# A minibinder on the loops and strands of MsrB

The binder covered a patch of loops and neighboring strands on peptide methionine sulfoxide reductase MsrB from Escherichia fergusonii, a surface that mixes aromatic rings and prolines with charged side chains. All structures and binding outcomes described here were computed, and none was measured in a laboratory.

Target sequence: MANKPSVDDLKENLSEMQFYVTQKHGTEPPYTGRLLHNKRDGVYRCLVCDTPLFNSQSKYDSGCGWPSFYEPVNENSIRYLTDLSHGMERIEIRCGHCDAHLGHVFPDGPQPTGERYCVNSASLSFTDEKSGDQIKG

Starting binder, 90 residues: MILDIAKEFMKYLGYSPEPWEIYDYLMSLAKIVDNSKDLEKKIKAAKAIDKLLDYIKKNYTEEEYSKYVEASKKLQKDVKKELKKLLKLR

Modelled complex:
């Protein structure tokens, strides 16, 4: 059974925004995310548990103000939940391993999938394919 | 186009909790209504816009809502007109 970090560990190791997003289902302000304009080749991982979630090849510029992907690395990486809050009907996405909040998926995306995974930068870490450098969102 | 009208509506939405999520959701729906080739997606999106506007009218305070009453009425009128047109194509 994989162990999720404790709330106290997360509060110590995550920024206020990262904690708000991943643990309190918050949304970072648009156009503020560190990974929004990241063009490097590599893997976007869950900030909390390091599970691979998206490959850089599926990242695209949607103009919405958050990192956008048209598909995850595999469908089991993402947990999908209906979100009826605030008069909206959306599909929330969470890390399939640790349940950290990521964002939402919408049907206004590009080919090949038609899907837009709209993901908070503050829910991700990025591993550069060439250098191995890590950038936290 | 619904997208243009939705953008005008969003100019009146103040800095209330999560206005940018409402912005992204509304813009997504409006793009689907205007541009999708899938009739059922367009119908669902148009209904969702109408439902969102009803929710805002019902759940926002009179002070908050009064700021964008006319823009909300215009958007809702045009969305209902588009929905009626789409349902005839079904």
């Amino acid at each position: 059974m994989a162990n999720k970090p404790s709330v106290d560990d997360l509060k110590e190791n995550l920024s206020e925004m990262q904690f708000y997003v991943t643990q309190k289902h918050g949304t970072e302000p648009p156009y503020t995310g560190r990974l929004l304009h990241n063009k490097r080749d590599g893997v976007y991982r869950c900030l909390v548990c390091d599970t691979p979630l998206f490959n850089s090849q599926s990242k695209y510029d949607s103009g919405c103000g958050w990192p956008s992907f048209y598909e995850p690395v595999n469908e089991n990486s993402i947990r999908y939940l209906t979100d009826l809050s605030h008069g909206m009907e959306r599909i929330e996405i969470r890390c399939g391993h640790c349940d950290a909040h990521l964002g939402h998926v919408f049907p206004d995306g590009p080919q090949p999938t038609g899907e837009r995974y709209c993901v908070n930068s503050a829910s991700l870490s990025f591993t550069d394919e060439k250098s191995g450098d890590q950038i936290k969102g | 186009m619904i997208l243009d009208i939705a953008k005008e509506f969003m100019k009146y939405l103040g800095y209330s909790p999560e206005p940018w999520e409402i912005y992204d959701y509304l813009m997504s729906l409006a793009k689907i209504v205007d541009n999708s080739k899938d009739l059922e997606k367009k119908i669902k999106a148009a209904k969702a816009i109408d439902k969102l506007l009803d929710y805002i009218k019902k759940n926002y305070t009179e002070e908050e809502y009064s700021k964008y009453v006319e823009a909300s009425k215009k958007l809702q009128k045009d969305v209902k007109k588009e929905l009626k047109k789409l349902l005839k194509l079904r």

The binder's first helix made most of the initial contacts. Its W20 lay against target P29, P30 and W66, while its E21 and D24 formed salt bridges with target R90 and R116, respectively. Each variant was compared with the baseline, the best design up to that point.

## The first helix and position 55

S28A with I32L came out far behind in the prediction. Binder S28 had hydrogen-bonded to target D108, and I32 had rested on target P107 and D108. Alanine lacks the hydroxyl for that bond, a possible cause, but the variant could not be placed reliably on the target.

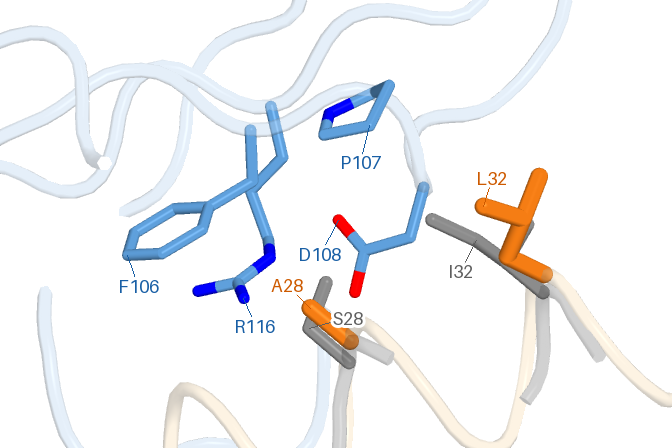
S28A and I32L near target F106, P107, D108 and R116, with old side chains gray, new ones orange and target residues blue. Each close-up shows one of several predicted models, with close polar atoms joined by dashes; the description keeps to bonds found in a majority of the models.

Predicted affinity was far lower for Y25L with Y55M. Binder Y25 had lain against target M88 and R90 and hydrogen-bonded to the backbone of E89, while binder Y55 met target H86 and G87. Both replacements gave up a ring and a hydroxyl, and no dependable binding geometry emerged.

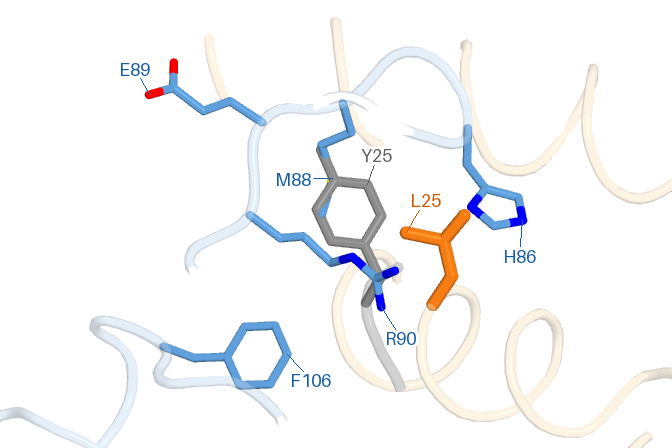
Y25L beside target M88, E89 and R90.

With E21L and S28T, the modelled interface deteriorated. Binder L21 touched target T27 and W66 but lost glutamate's hydrogen bond to T27 and salt bridge to R90. Binder T28 kept the bond to target D108, added one to R116 and packed against F106 through D108. The losses at position 21 may have outweighed those gains.

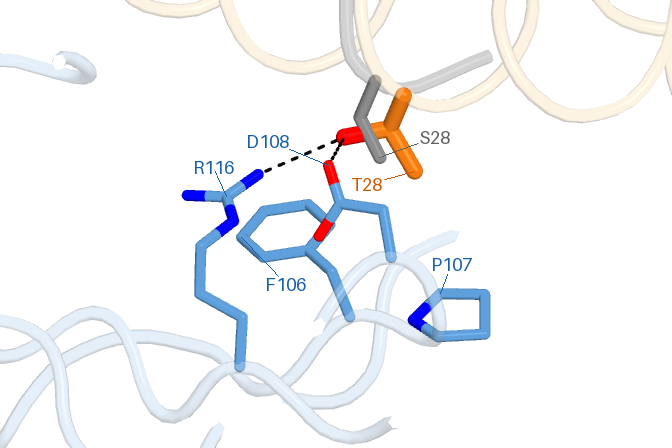
S28T among target F106, P107, D108 and R116.

D24S with Y25E fell far behind in the prediction. Binder S24 still touched target W66, but the salt bridge to R116 was gone. Binder E25 stayed against target M88 and R90 without bonding to the E89 backbone, and binder I22 lost M88. Packing alone apparently could not replace the polar links.

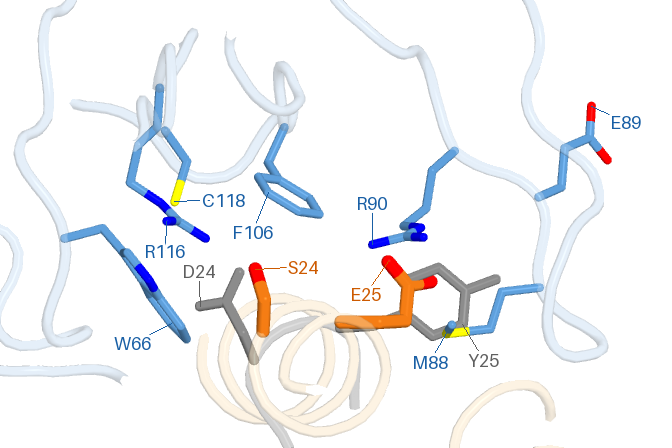
D24S and Y25E with target W66, M88, R90 and R116.

For S28D with I32V, predicted affinity was much lower, and the binder's placement was uncertain. Aspartate would put a negative charge where serine had bonded to target D108, and valine would reach less far toward target P107. Either could have contributed.

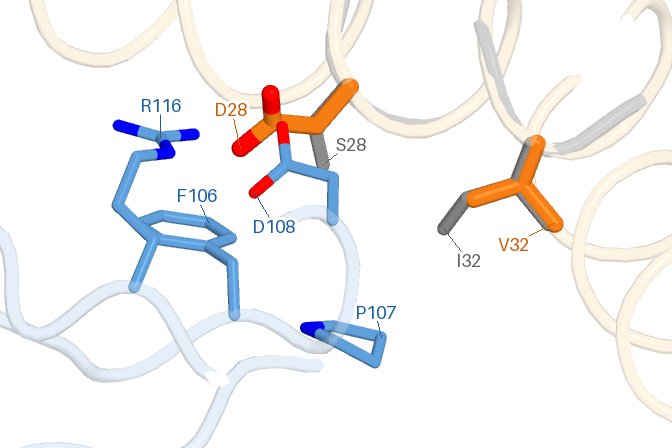
S28D and I32V, laid onto the earlier design's pose, near target P107 and D108.

The modelled interface deteriorated sharply with Y25R and Y55T, leaving no trustworthy arrangement to inspect. Arginine might have been repelled by target R90, and threonine offered less surface for target H86 and G87.

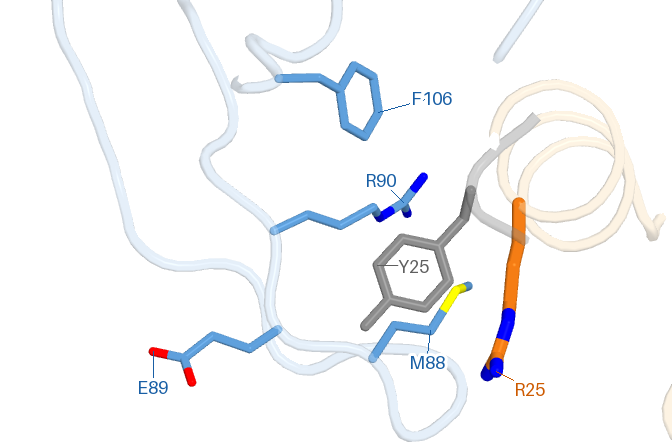
Y25R near target M88, E89, R90 and F106.

W20V with Y55N came out behind in the prediction. Binder V20 kept target P30 and W66 and reached T27, but lost P29. Binder N55 lost target H86 and only grazed G87. The smaller side chains probably covered these loops less well, although binder D24 and S28 gained contact with target F106.

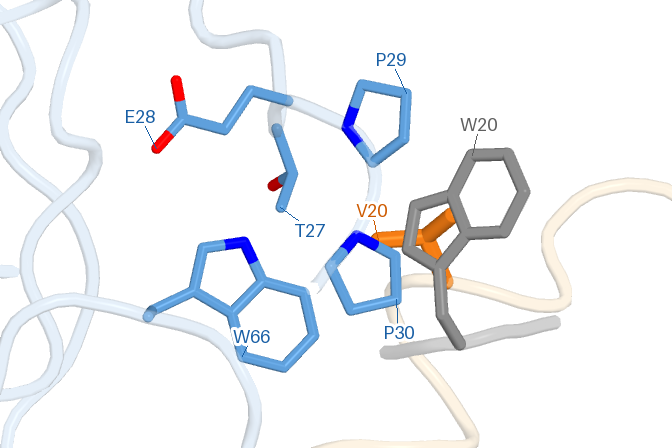
W20V against target T27, P29, P30 and W66.

D24M with Y25R gave far lower predicted affinity, and the starting design remained the baseline. No reliable complex was obtained, but methionine could not have kept the salt bridge to target R116, and the tyrosine ring against target M88 and R90 was again absent.

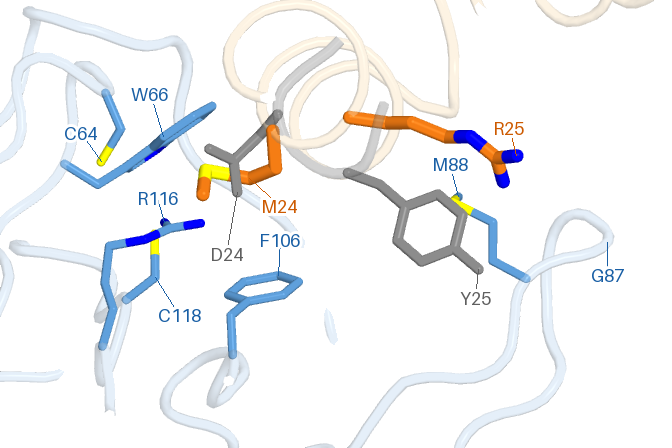
D24M and Y25R with target W66, M88, F106 and R116.

## Both helices around target H86 to E89

M1N with A48L came out ahead in the prediction. Binder A48 had made no lasting contact, whereas the longer leucine reached target E89, plausibly along the nonpolar part of its side chain. Binder E18 also gained a hydrogen bond to target Y20. Position 1 had no steady partner either way, though its effect was not isolated. Both changes entered the baseline.

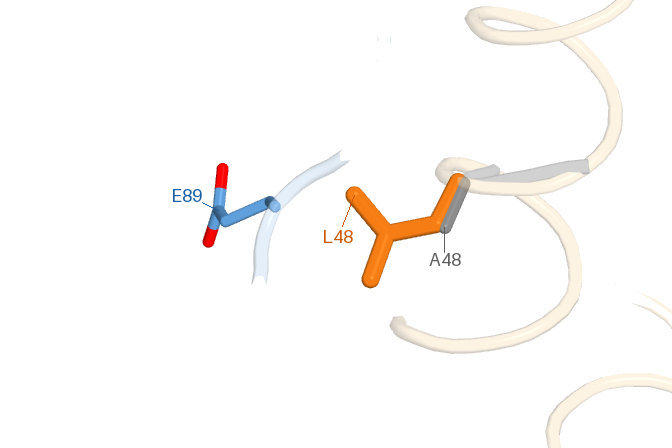
A48L beside target E89.

Predicted affinity dropped steeply with S28W and L48A, and the binder had no well-defined placement. The reversion removed the leucine that met target E89. Since the starting design had docked with A48, the likelier problem was a bulky tryptophan where serine had fitted against target D108.

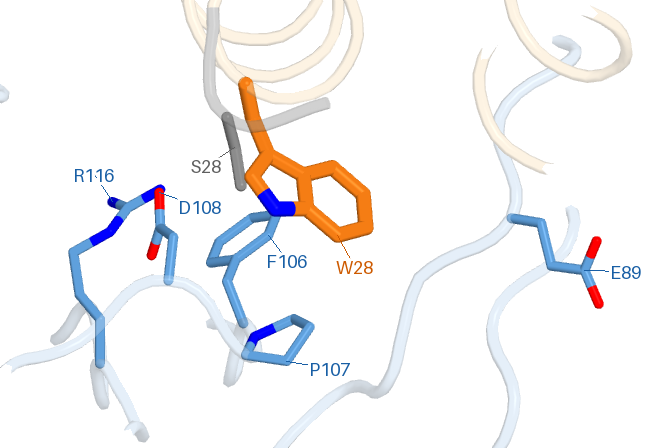
S28W near target F106, P107, D108 and R116.

With L13S and L52A, the modelled interface improved, and both changes were carried forward. Binder L52 had brushed target H86, G87 and M88, while alanine brushed only G87. Position 13 made no persistent contact before or after. The binder shifted on the target, but these contacts did not explain the gain.

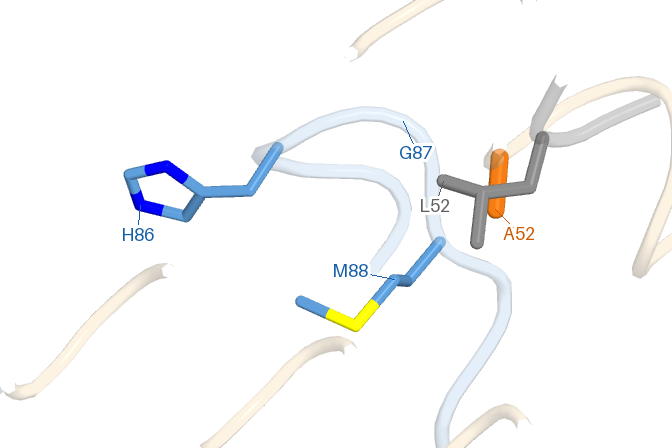
L52A next to target H86, G87 and M88.

I22M with Y25I landed far behind the new baseline in the prediction. Binder I22 had rested on target M88, and Y25 had covered target M88 through R90 and bonded to the E89 backbone. The variant's geometry was unresolved, but isoleucine could supply neither the flat ring nor its hydroxyl.

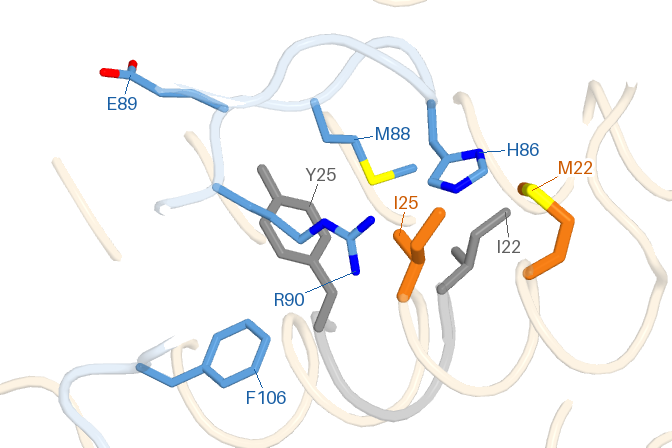
I22M and Y25I around target H86, M88, E89 and R90.

## The N-terminal loop and the helices beside it

Predicted affinity was higher with F9M and L75M, and both joined the baseline. Binder F9 had lacked a steady partner, whereas M9 lay against target T82 and L84. Binder L3, I5 and Y15 gained contacts with target I91, Y80 and H86, respectively. Flexible methionine may have helped the loop settle along the target strand. Position 75 had no stable contact in either form, though an indirect contribution remained possible.

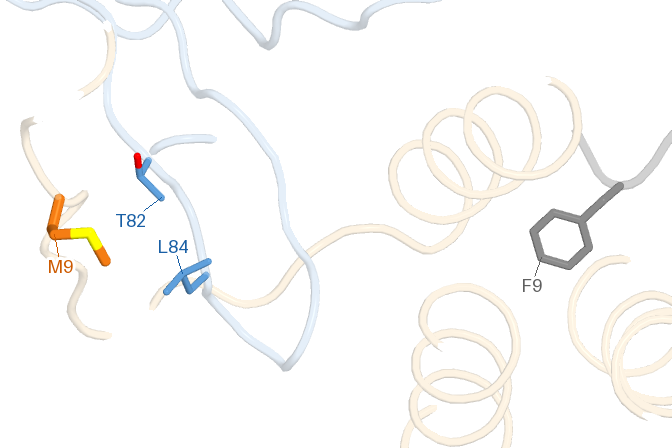
F9M with target T82 and L84, the old binder laid onto the new pose.

E8D with L48N made the modelled interface deteriorate greatly. Binder E8 had formed a salt bridge with target R79 and a backbone-to-backbone hydrogen bond with T82, and the shorter aspartate kept neither. Binder L3 lost target I91, and binder I5 and A6 lost target Y80, suggesting a loosened loop. Binder N48 also scarcely reached target E89, so neither change could be blamed alone.

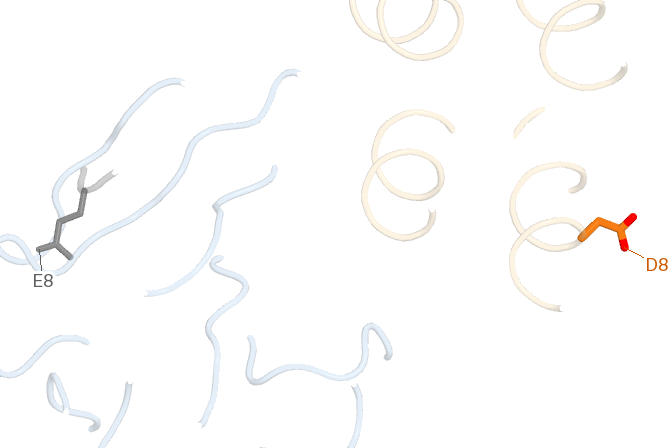
E8D, with the old binder laid onto the new pose and no target residue near enough to draw.

D54N with K58E came out about level in the prediction and was not kept. Neither of these second-helix positions engaged the target steadily, before or after, which may explain the tolerance for altered charge. Binder A6 lost its contact with target L81.

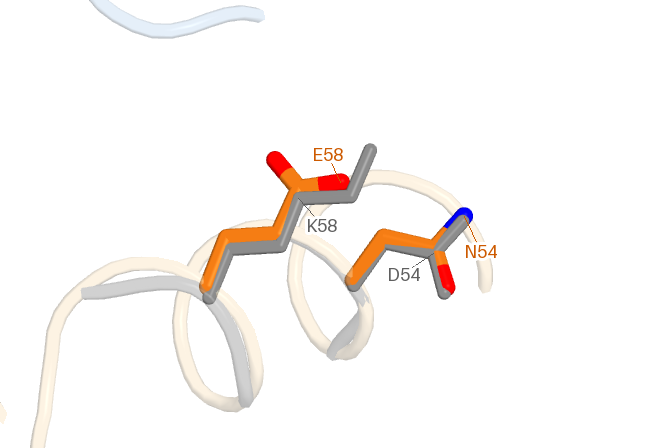
D54N and K58E, with no target residue close enough to show.

For Y12Q with E21Q, predicted affinity was lower. Binder Q21 kept the hydrogen bond to target T27 and touched W66, but lost the salt bridge to R90. Binder Q12 gave up tyrosine's faint contact with target S85 and H86. The binder shifted, gaining target Y31 and C64 while its N-terminal loop lost packing on Y80 and I91. As with E21L, the missing charge was a plausible cause.

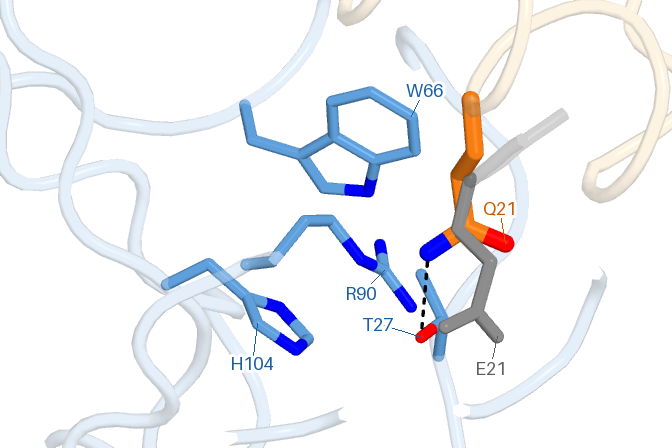
E21Q among target T27, W66, R90 and H104.

## The whole interface

The best design carried M1N, F9M, L13S, A48L, L52A and L75M. It came out far ahead of the start in the prediction, with a confidently modelled interface.

Final binder: NILDIAKEMMKYSGYSPEPWEIYDYLMSLAKIVDNSKDLEKKIKAAKLIDKALDYIKKNYTEEEYSKYVEASKKMQKDVKKELKKLLKLR

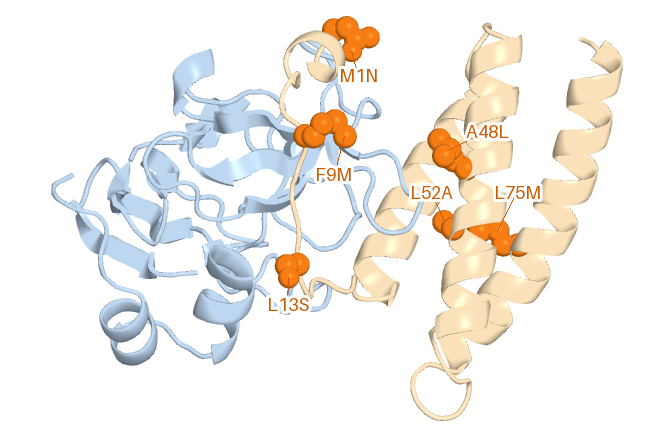
The final complex, with the target pale blue, the binder pale orange and side chains that differ from the start as orange spheres.

On the binder's first helix, the predictions favored aromatic side chains alongside acids: W20 over target P29, P30 and W66, Y25 against target M88 and R90 and bonded to the E89 backbone, and E21 and D24 paired with target R90 and R116. Serine was preferred at binder position 28, near target F106 and D108. On the second helix, the favored design placed L48 against target E89 and Y55 against target H86. Its N-terminal loop followed the target strand from R79 onward, with E8 supplying a salt bridge and L3, I5, A6, M9 and M10 providing nonpolar packing.

Because changes came in pairs, these single-position preferences remained inferences. The predictions favored keeping that core while extending contact at its edges, and they went against neutralizing binder E21 or D24, replacing the rings at 20, 25 and 55, putting bulk or negative charge at 28, or shortening E8 while making position 48 polar.